# Swapping Side Chains on a Nanobody Against Very Short Patch Repair Endonuclease

Our target was very short patch repair endonuclease: MDKISPEARSRNMSKIRGKNTEPEKYIRRLLYHAGFRYRIHYRDLPGKPDVYFSKYRTALFINGCFWHRHLGCRFATTPKSNKEFWESKFARNVERDKAVDEKLLTEGYKVIVIWECTVRQMMRDHDYEKEILAVLIREIRKEPSGHKKHQPVHL

The starting nanobody, numbered sequentially along its chain, was: QVQLAETGGGLVQPGGARTLSCAASESIFGANLVGWYRQAPGKPRELVAEIIDYRGPVYGDSLKGRFTISRDNAANTVNLQMNNLAPEDTALYYCNAARKEGGVVDDYWGQGTQVTVSS

The predicted pose of the binder on its target:
């Protein structure tokens, strides 16, 4: 047996289908092999972070650019039909993300967001993957500033 | 094409509870948003609850703590637990899922299941 990450074990047992888990699975696998241990979809925290590092009090969100409205991103399009319905859904998602970030930061957690477009580029470009992974590792291990208000780190 | 089927509706007494279930013809985990809406006669359709990805749920403003949405991976369902039901909860309840695949955005709706709370 190799040691299967919590994410890999969950996927194997559930037989989940669909490409929506691909960026999440990829990031989790990289972090597991980098020596991190974590919980997934952690229910005891605001927003149920996709990944939670208890040792570092750090919540990681792996955001789809379309659904979470990545500013300036070509993937954050708006469907042309039923536009009001979609804009309402997007507004709720943005408001929820903001409220979750604020609550986590107020409770002393670090918040890291990595966007789908970043992850997909990591998948295509090994040098970029190494660059972003190094940033992720640094930010997860980083001690918070004692006198500054924390803000989410976006990658 | 994903087809959604709601079950669990029916007649219930005030103060009662009911669980609605939404089953999908394909993997509902391909959808990025899954949730429940409701529509009472003569009123606009309103959000009841939704989940984005595997994140925590969002609930409609008037539903404070009485309703709980959950995703059941093993059953390939999205469920809505409704507690302390009142006549104003009488409505046609719709399952909704939205998915983005290959640059195409699709949304899917069930036919709805009626919940009627007797007065």
């Amino acid at each position: 047996m190799d040691k299967i990450s919590p994410e890999a074990r969950s996927r194997n047992m559930s037989k989940i289908r669909g490409k929506n888990t691909e960026p999440e699975k990829y990031i989790r696998r990289l972090l597991y092999h980098a020596g991190f241990r974590y919980r997934i979809h952690y229910r005891d925290l605001p927003g149920k972070p996709d990944v939670y590092f208890s040792k570092y009090r750090t919540a990681l969100f792996i955001n789809g650019c379309f659904w979470h409205r990545h500013l300036g991103c070509r993937f954050a399009t708006t469907p042309k039909s039923n536009k009001e319905f979609w804009e309402s859904k997007f507004a709720r998602n943005v408001e929820r993300d903001k409220a979750v970030d604020e609550k986590l930061l107020t409770e002393g957690y670090k918040v890291i967001v990595i966007w789908e477009c970043t992850v997909r580029q990591m998948m295509r470009d090994h040098d970029y993957e190494k660059e972003i992974l190094a940033v992720l590792i640094r930010e997860i291990r980083k001690e918070p500033s004692g006198h500054k208000k924390h803000q989410p780190v976006h990658l | 094409q994903v087809q959604l089927a709601e079950t669990g509706g029916g007649l219930v007494q005030p103060g009662g509870a009911r669980t609605l279930s939404c089953a999908a013809s394909e993997s509902i985990f391909g959808a990025n948003l899954v949730g429940w809406y409701r529509q009472a006669p003569g009123k606009p359709r309103e959000l009841v609850a939704e989940i984005i990805d595997y994140r925590g749920p969002v609930y409609g403003d008037s539903l404070k703590g009485r309703f709980t949405i959950s995703r059941d991976n093993a059953a390939n369902t999205v469920n809505l637990q409704m507690n302390n039901l009142a006549p104003e909860d009488t409505a046609l309840y719709y399952c909704n899922a939205a998915r983005k695949e290959g640059g195409v955005v699709d949304d899917y709706w069930g036919q709805g299941t009626q919940v009627t709370v007797s007065s």

None of these binders was made or tested, so every structure and outcome is a prediction.

## 1. Serine in place of Phe29

As for serine in place of Phe29 in the binder's CDR1, the mutant was predicted to bind about as well as before. The phenylalanine had only grazed target Ile16, and the serine only grazed target Gly18, so there was apparently little to lose. The starting sequence remained our working design, since only improvements were carried forward.

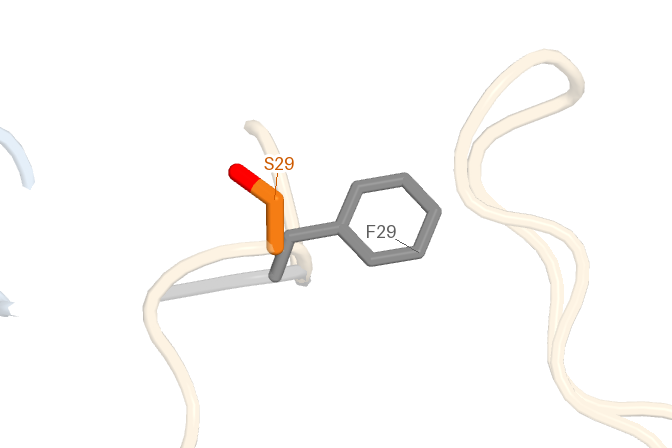
Serine (orange) in place of Phe29 (gray), with the old binder laid onto the new pose and no target residue (blue elsewhere) near enough to draw. Only one of the repeated predictions is pictured each time, with dashes for its possible hydrogen bonds; the text goes by what most predictions agree on, which may be fewer bonds.

## 2. Threonine in place of Arg55, serine in place of Asp107

Provided threonine stood in place of Arg55 and serine in place of Asp107, the binder's hold was expected to loosen greatly. In CDR2, Arg55 had formed a salt bridge with target Asp50, hydrogen-bonded to Asn63 and the Ile62 backbone, and rested against Phe61, His68 and Arg96. In CDR3, Asp107 had touched target Trp86. The mutant could not be placed reliably. We might suspect the lost arginine, but the swaps came together.

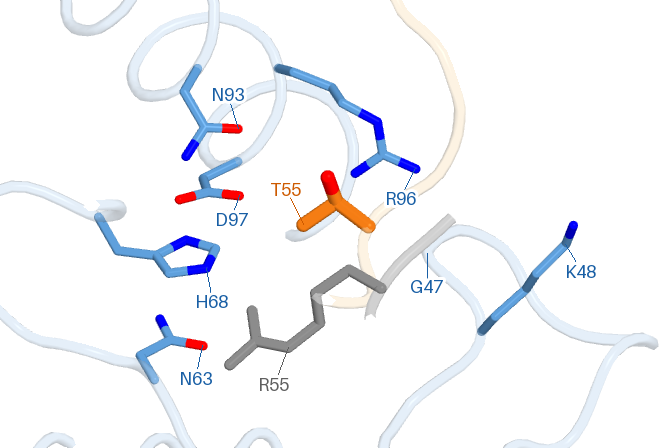
Threonine in place of Arg55, with target Asn63, His68 and Arg96.

## 3. Glycine in place of Ala31, proline in place of Asn32

The CDR1 mutant with glycine in place of Ala31 and proline in place of Asn32 was computed to be affinity-lowering. Glycine gave up a faint contact with target Asn20, while proline stayed against target Trp67 without the asparagine's hydrogen bond. The binder shifted, and its Arg55 came away from target Arg96. Both swaps alter backbone flexibility, so either may have disturbed the loop.

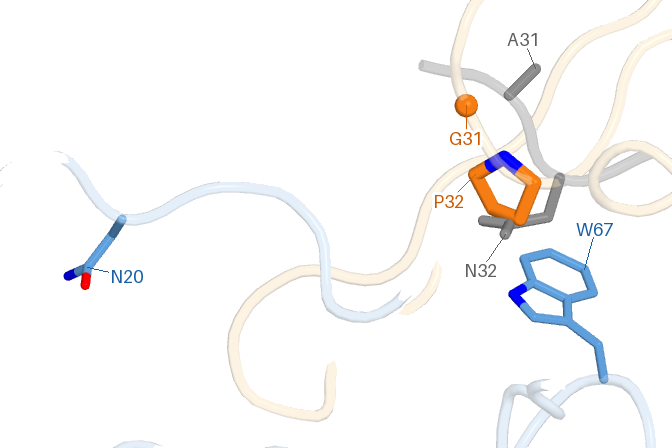
Glycine and proline in place of Ala31 and Asn32, with target Asn20 and Trp67.

## 4. Aspartate in place of Arg55

Against the working design, the mutant with aspartate in place of Arg55 lost heavily on predicted affinity. No dependable binding geometry emerged, and this time the arginine had been changed alone. A short, negative side chain presumably could neither pair with target Asp50 nor reach the arginine's hydrogen-bond partners.

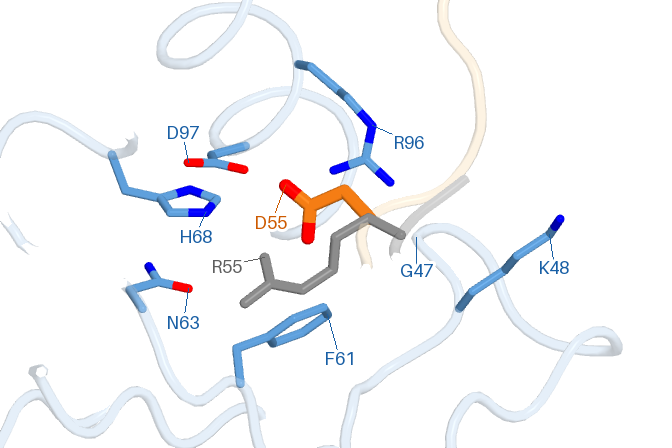
Aspartate in place of Arg55, laid onto the earlier pose, with target Phe61, Asn63, His68 and Arg96.

## 5. Arginine in place of Pro57

As for arginine in place of Pro57 in CDR2, predicted binding ended up worse. The proline had merely brushed target Arg96, whereas the arginine brought its positive charge near target Lys48. In the shifted complex, binder Ile52 traded target Trp67 for Arg96, and binder Arg55 no longer lay against that arginine. Charge repulsion was a plausible cause, as was losing the proline's rigidity.

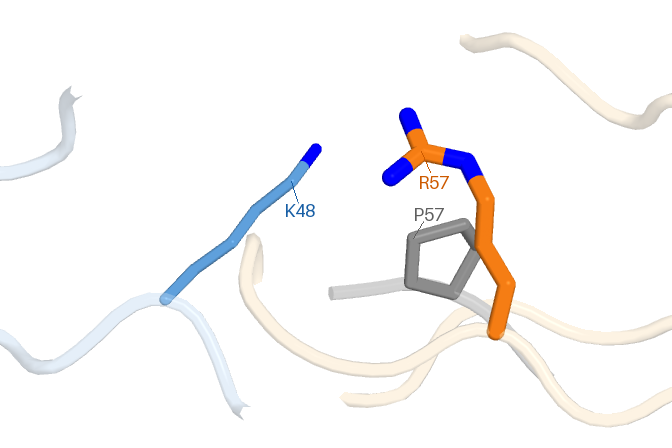
Arginine in place of Pro57, with target Lys48.

## 6. Asparagine in place of Asp53, aspartate in place of Gly56

With asparagine in place of Asp53 and aspartate in place of Gly56, both in CDR2, the binder's grip was expected to hold about steady. The binder moved, and position 53 lost its hydrogen bond to target His68. Position 56 kept its backbone hydrogen bond to target Arg96, adding another to the Gly47 backbone and a salt bridge with Lys48. Gains and losses may have cancelled, and neither swap was kept.

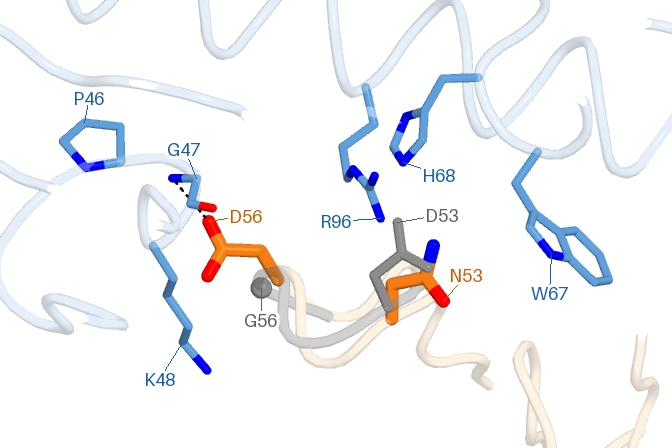
Asparagine and aspartate in place of Asp53 and Gly56, with target Gly47, Lys48, His68 and Arg96.

## 7. Histidine in place of Asn32

The mutant with histidine in place of Asn32 was modelled as roughly affinity-preserving. Histidine lay against target Trp67 without the old hydrogen bond, suggesting that bond was dispensable. As the binder resettled, its Ile52 reached target Arg96, and the charge of its Arg55 moved away from that residue.

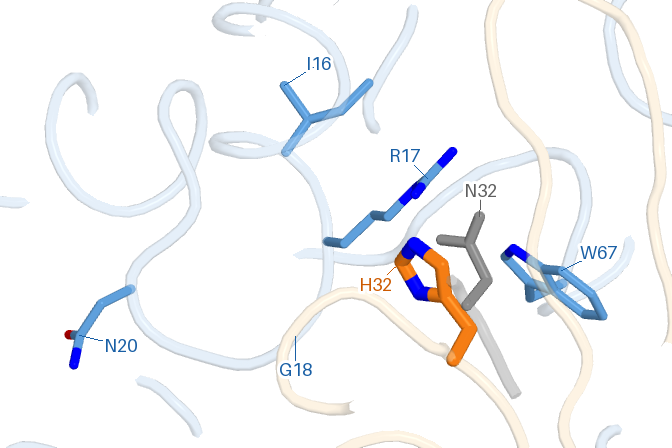
Histidine in place of Asn32, with target Ile16, Asn20 and Trp67.

## 8. Isoleucine in place of Ala98, tryptophan in place of Asp107

Against the working design, isoleucine in place of Ala98 with tryptophan in place of Asp107 lost badly on computed affinity. Both CDR3 residues had leaned on target Trp86, and the alanine on Trp67 too. Extra bulk may have crowded those rings, although the mutant's placement was too uncertain to tell.

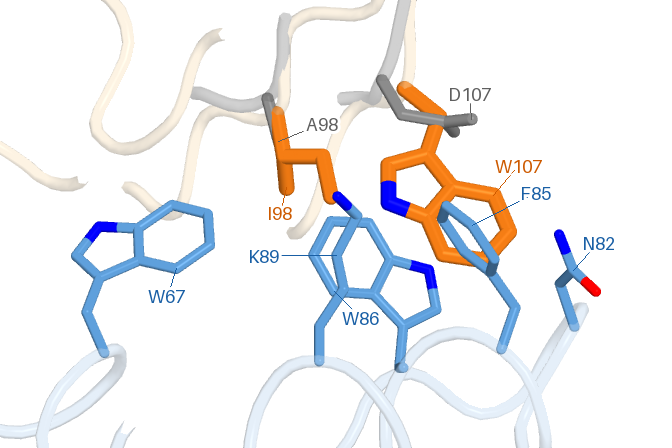
Isoleucine and tryptophan in place of Ala98 and Asp107, laid onto the earlier pose, with target Trp67, Phe85 and Trp86.

## 9. Asparagine in place of Ala31, threonine in place of Leu33

As for asparagine in place of Ala31 and threonine in place of Leu33, modelled binding ended up far worse, with no trustworthy pose. In CDR1, Ala31 had scarcely reached target Asn20, but Leu33 had nestled against target Trp67 and Lys89. A shorter, more polar threonine might cover that surface poorly, though neither swap was tried alone.

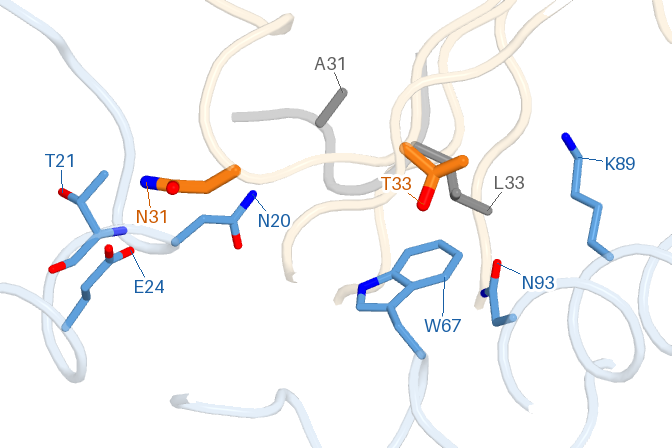
Asparagine and threonine in place of Ala31 and Leu33, laid onto the earlier pose, with target Asn20, Trp67 and Lys89.

## 10. Arginine in place of Gly30

Provided arginine stood in place of Gly30 in CDR1, the binder's hold was predicted to stay much the same. The pose changed, the glycine's backbone hydrogen bond to target Asn20 disappeared, and the arginine found no lasting partner. That bond seemingly contributed little.

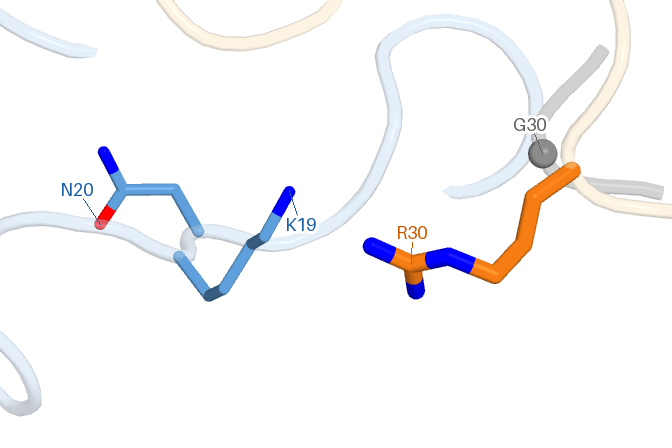
Arginine in place of Gly30, with target Lys19 and Asn20.

## 11. Phenylalanine in place of Leu33

The mutant with phenylalanine in place of Leu33 was computed to roughly preserve affinity. The ring covered target Trp67 and Lys89 as leucine had, and binder Tyr54 picked up target Gly18 and Lys19. Either sizeable hydrophobic side chain appeared to serve, and the working design kept leucine.

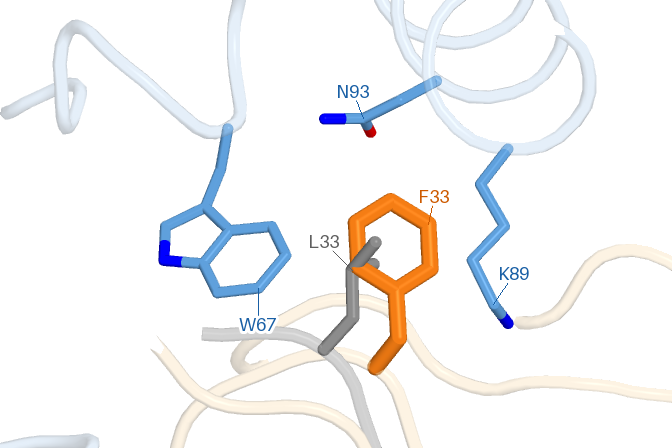
Phenylalanine in place of Leu33, with target Trp67, Lys89 and Asn93.

## 12. Phenylalanine in place of Tyr54, leucine in place of Val105

Against the working design, phenylalanine in place of Tyr54 with leucine in place of Val105 lost by a wide margin on predicted affinity. In CDR2, Tyr54 had touched target His41, and in CDR3, Val105 had fitted against target Phe66, Pro79 and Trp86. Conservative as the swaps looked, no convincing complex emerged. The missing hydroxyl, the altered branching or both could have been responsible.

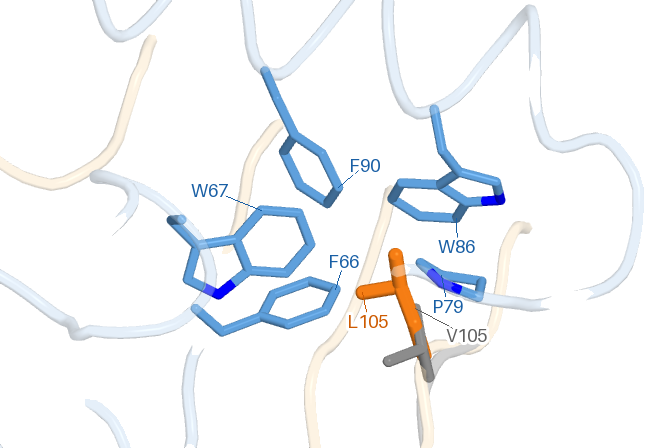
Leucine in place of Val105, laid onto the earlier pose, with target Phe66, Pro79 and Trp86.

## 13. Leucine in place of Ala98

As for leucine in place of Ala98, the mutant was predicted to bind far worse, and its position on the target was uncertain. Alanine's methyl group had sat against target Trp67 and Trp86. Recalling the earlier mutant with isoleucine here, we could infer that there was little room for more.

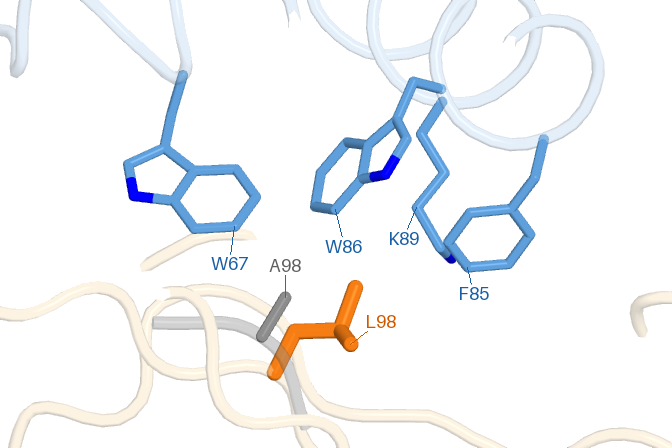
Leucine in place of Ala98, with target Trp67, Phe85, Trp86 and Lys89.

## 14. Leucine in place of Ile52

Provided leucine stood in place of Ile52 in CDR2, the binder's hold was expected to tighten. Leucine kept the contacts with target Trp67 and His68 but dropped Asn93. The binder also shifted, and its Asn32 left target Trp67 altogether. These contacts did not explain the gain. The mutant became our working design.

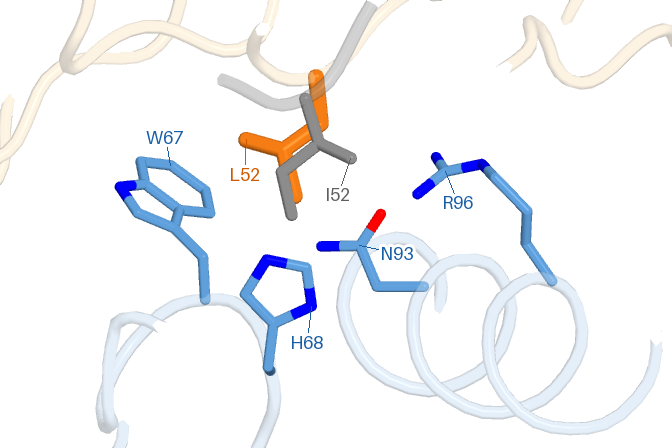
Leucine in place of Ile52, with target Trp67, His68, Asn93 and Arg96.

## 15. Arginine in place of Glu50, isoleucine in place of Val105

The mutant with arginine in place of Glu50 and isoleucine in place of Val105 was modelled as sharply affinity-lowering, with no reliable arrangement. In CDR2, Glu50 had formed salt bridges with target Lys89 and Arg92, so reversing its charge probably turned attraction into repulsion. The isoleucine may also have crowded target Phe66, Pro79 and Trp86.

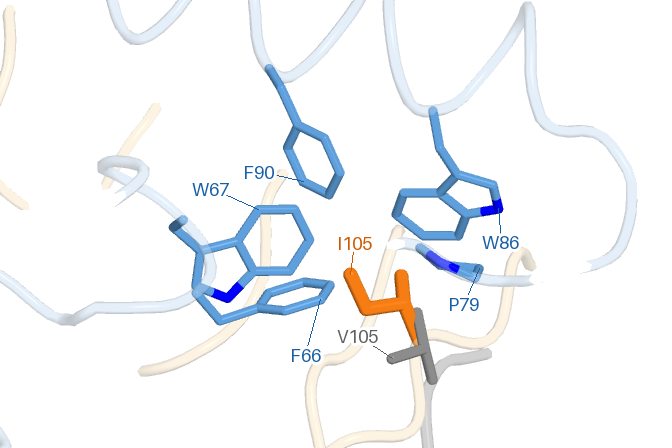
Isoleucine in place of Val105, laid onto the earlier pose, with target Phe66, Pro79 and Trp86.

## 16. Serine in place of Gly56, asparagine in place of Asp107

Against the working design, serine in place of Gly56 with asparagine in place of Asp107 won on predicted affinity. Serine hydrogen-bonded to target Arg96, where glycine had used its backbone. Asparagine lay against target Phe85 and Trp86, as the aspartate by then did, but without a charge, which may have suited those rings.

The binder moved as well. Its Phe29 gained a backbone-to-backbone hydrogen bond with target Arg17, its Asn32 recovered both packing and hydrogen bonding with target Trp67, and its Tyr54 left target His41. Neither swap could take sole credit, and both were carried forward.

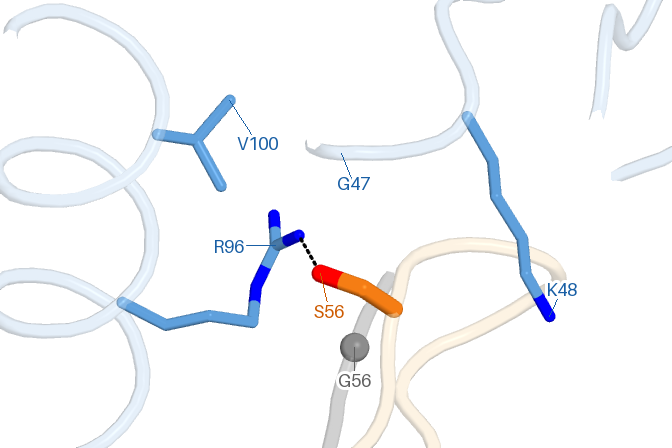
Serine in place of Gly56, with target Gly47, Lys48, Arg96 and Val100.

## 17. Leucine in place of Asp53

As for leucine in place of Asp53, computed binding ended up worse. The aspartate had been resting against target Gly18, but leucine made no persistent contact. In the altered pose, binder Phe29 lost its bond to target Arg17, binder Leu52 lost a regained contact with target Asn93, and binder Tyr54 moved from target Ile16 to His41. A polar residue here may have helped seat the loops, and the aspartate stayed.

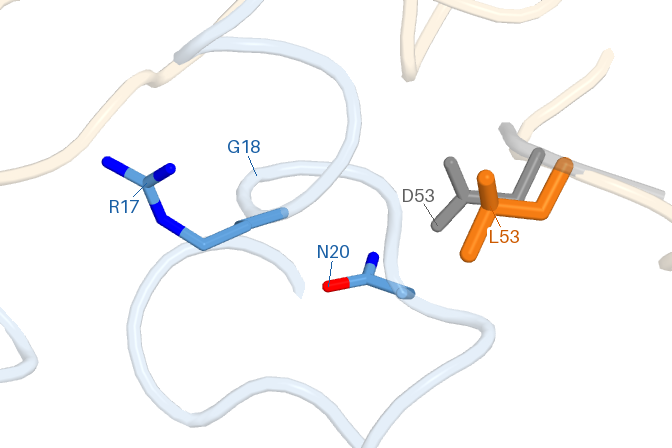
Leucine in place of Asp53, with target Arg17, Gly18 and Asn20.

## What the target wanted

The best design carried leucine in place of Ile52, serine in place of Gly56 and asparagine in place of Asp107. It was predicted to bind far better than the start, with a confidently modelled interface.

Its sequence was: QVQLAETGGGLVQPGGARTLSCAASESIFGANLVGWYRQAPGKPRELVAEILDYRSPVYGDSLKGRFTISRDNAANTVNLQMNNLAPEDTALYYCNAARKEGGVVDNYWGQGTQVTVSS

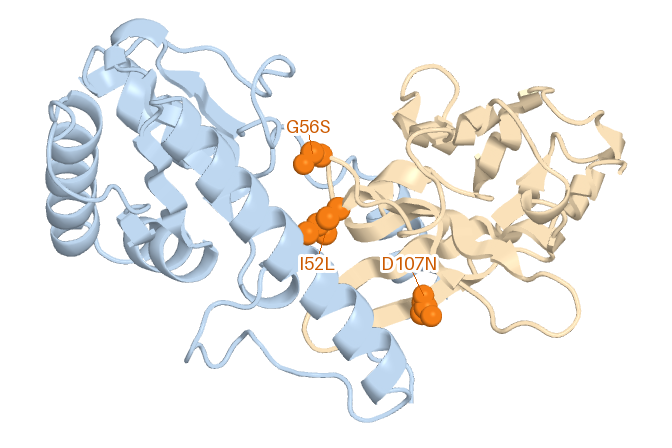
The final complex, with the target pale blue, the binder pale orange and the swapped side chains as orange spheres.

So what did the predictions favor? First came matched charges: a long, positive arginine at binder position 55 for target Asp50 and the nearby hydrogen-bond partners, and probably an acidic residue at binder position 50 for target Lys89 and Arg92.

Next came a close hydrophobic fit around target Trp67 and Trp86. On the binder, that meant leucine at 52, leucine or phenylalanine at 33, a small alanine at 98 and, less certainly, valine at 105. Around that core, the predictions favored a polar residue at 53, and serine at 56 together with asparagine at 107.

They argued against reversing the key charges, adding bulk at 98, placing arginine at 57 near target Lys48, or combining glycine at 31 with proline at 32. Even between isomers such as isoleucine and leucine, shape appeared to matter to this target.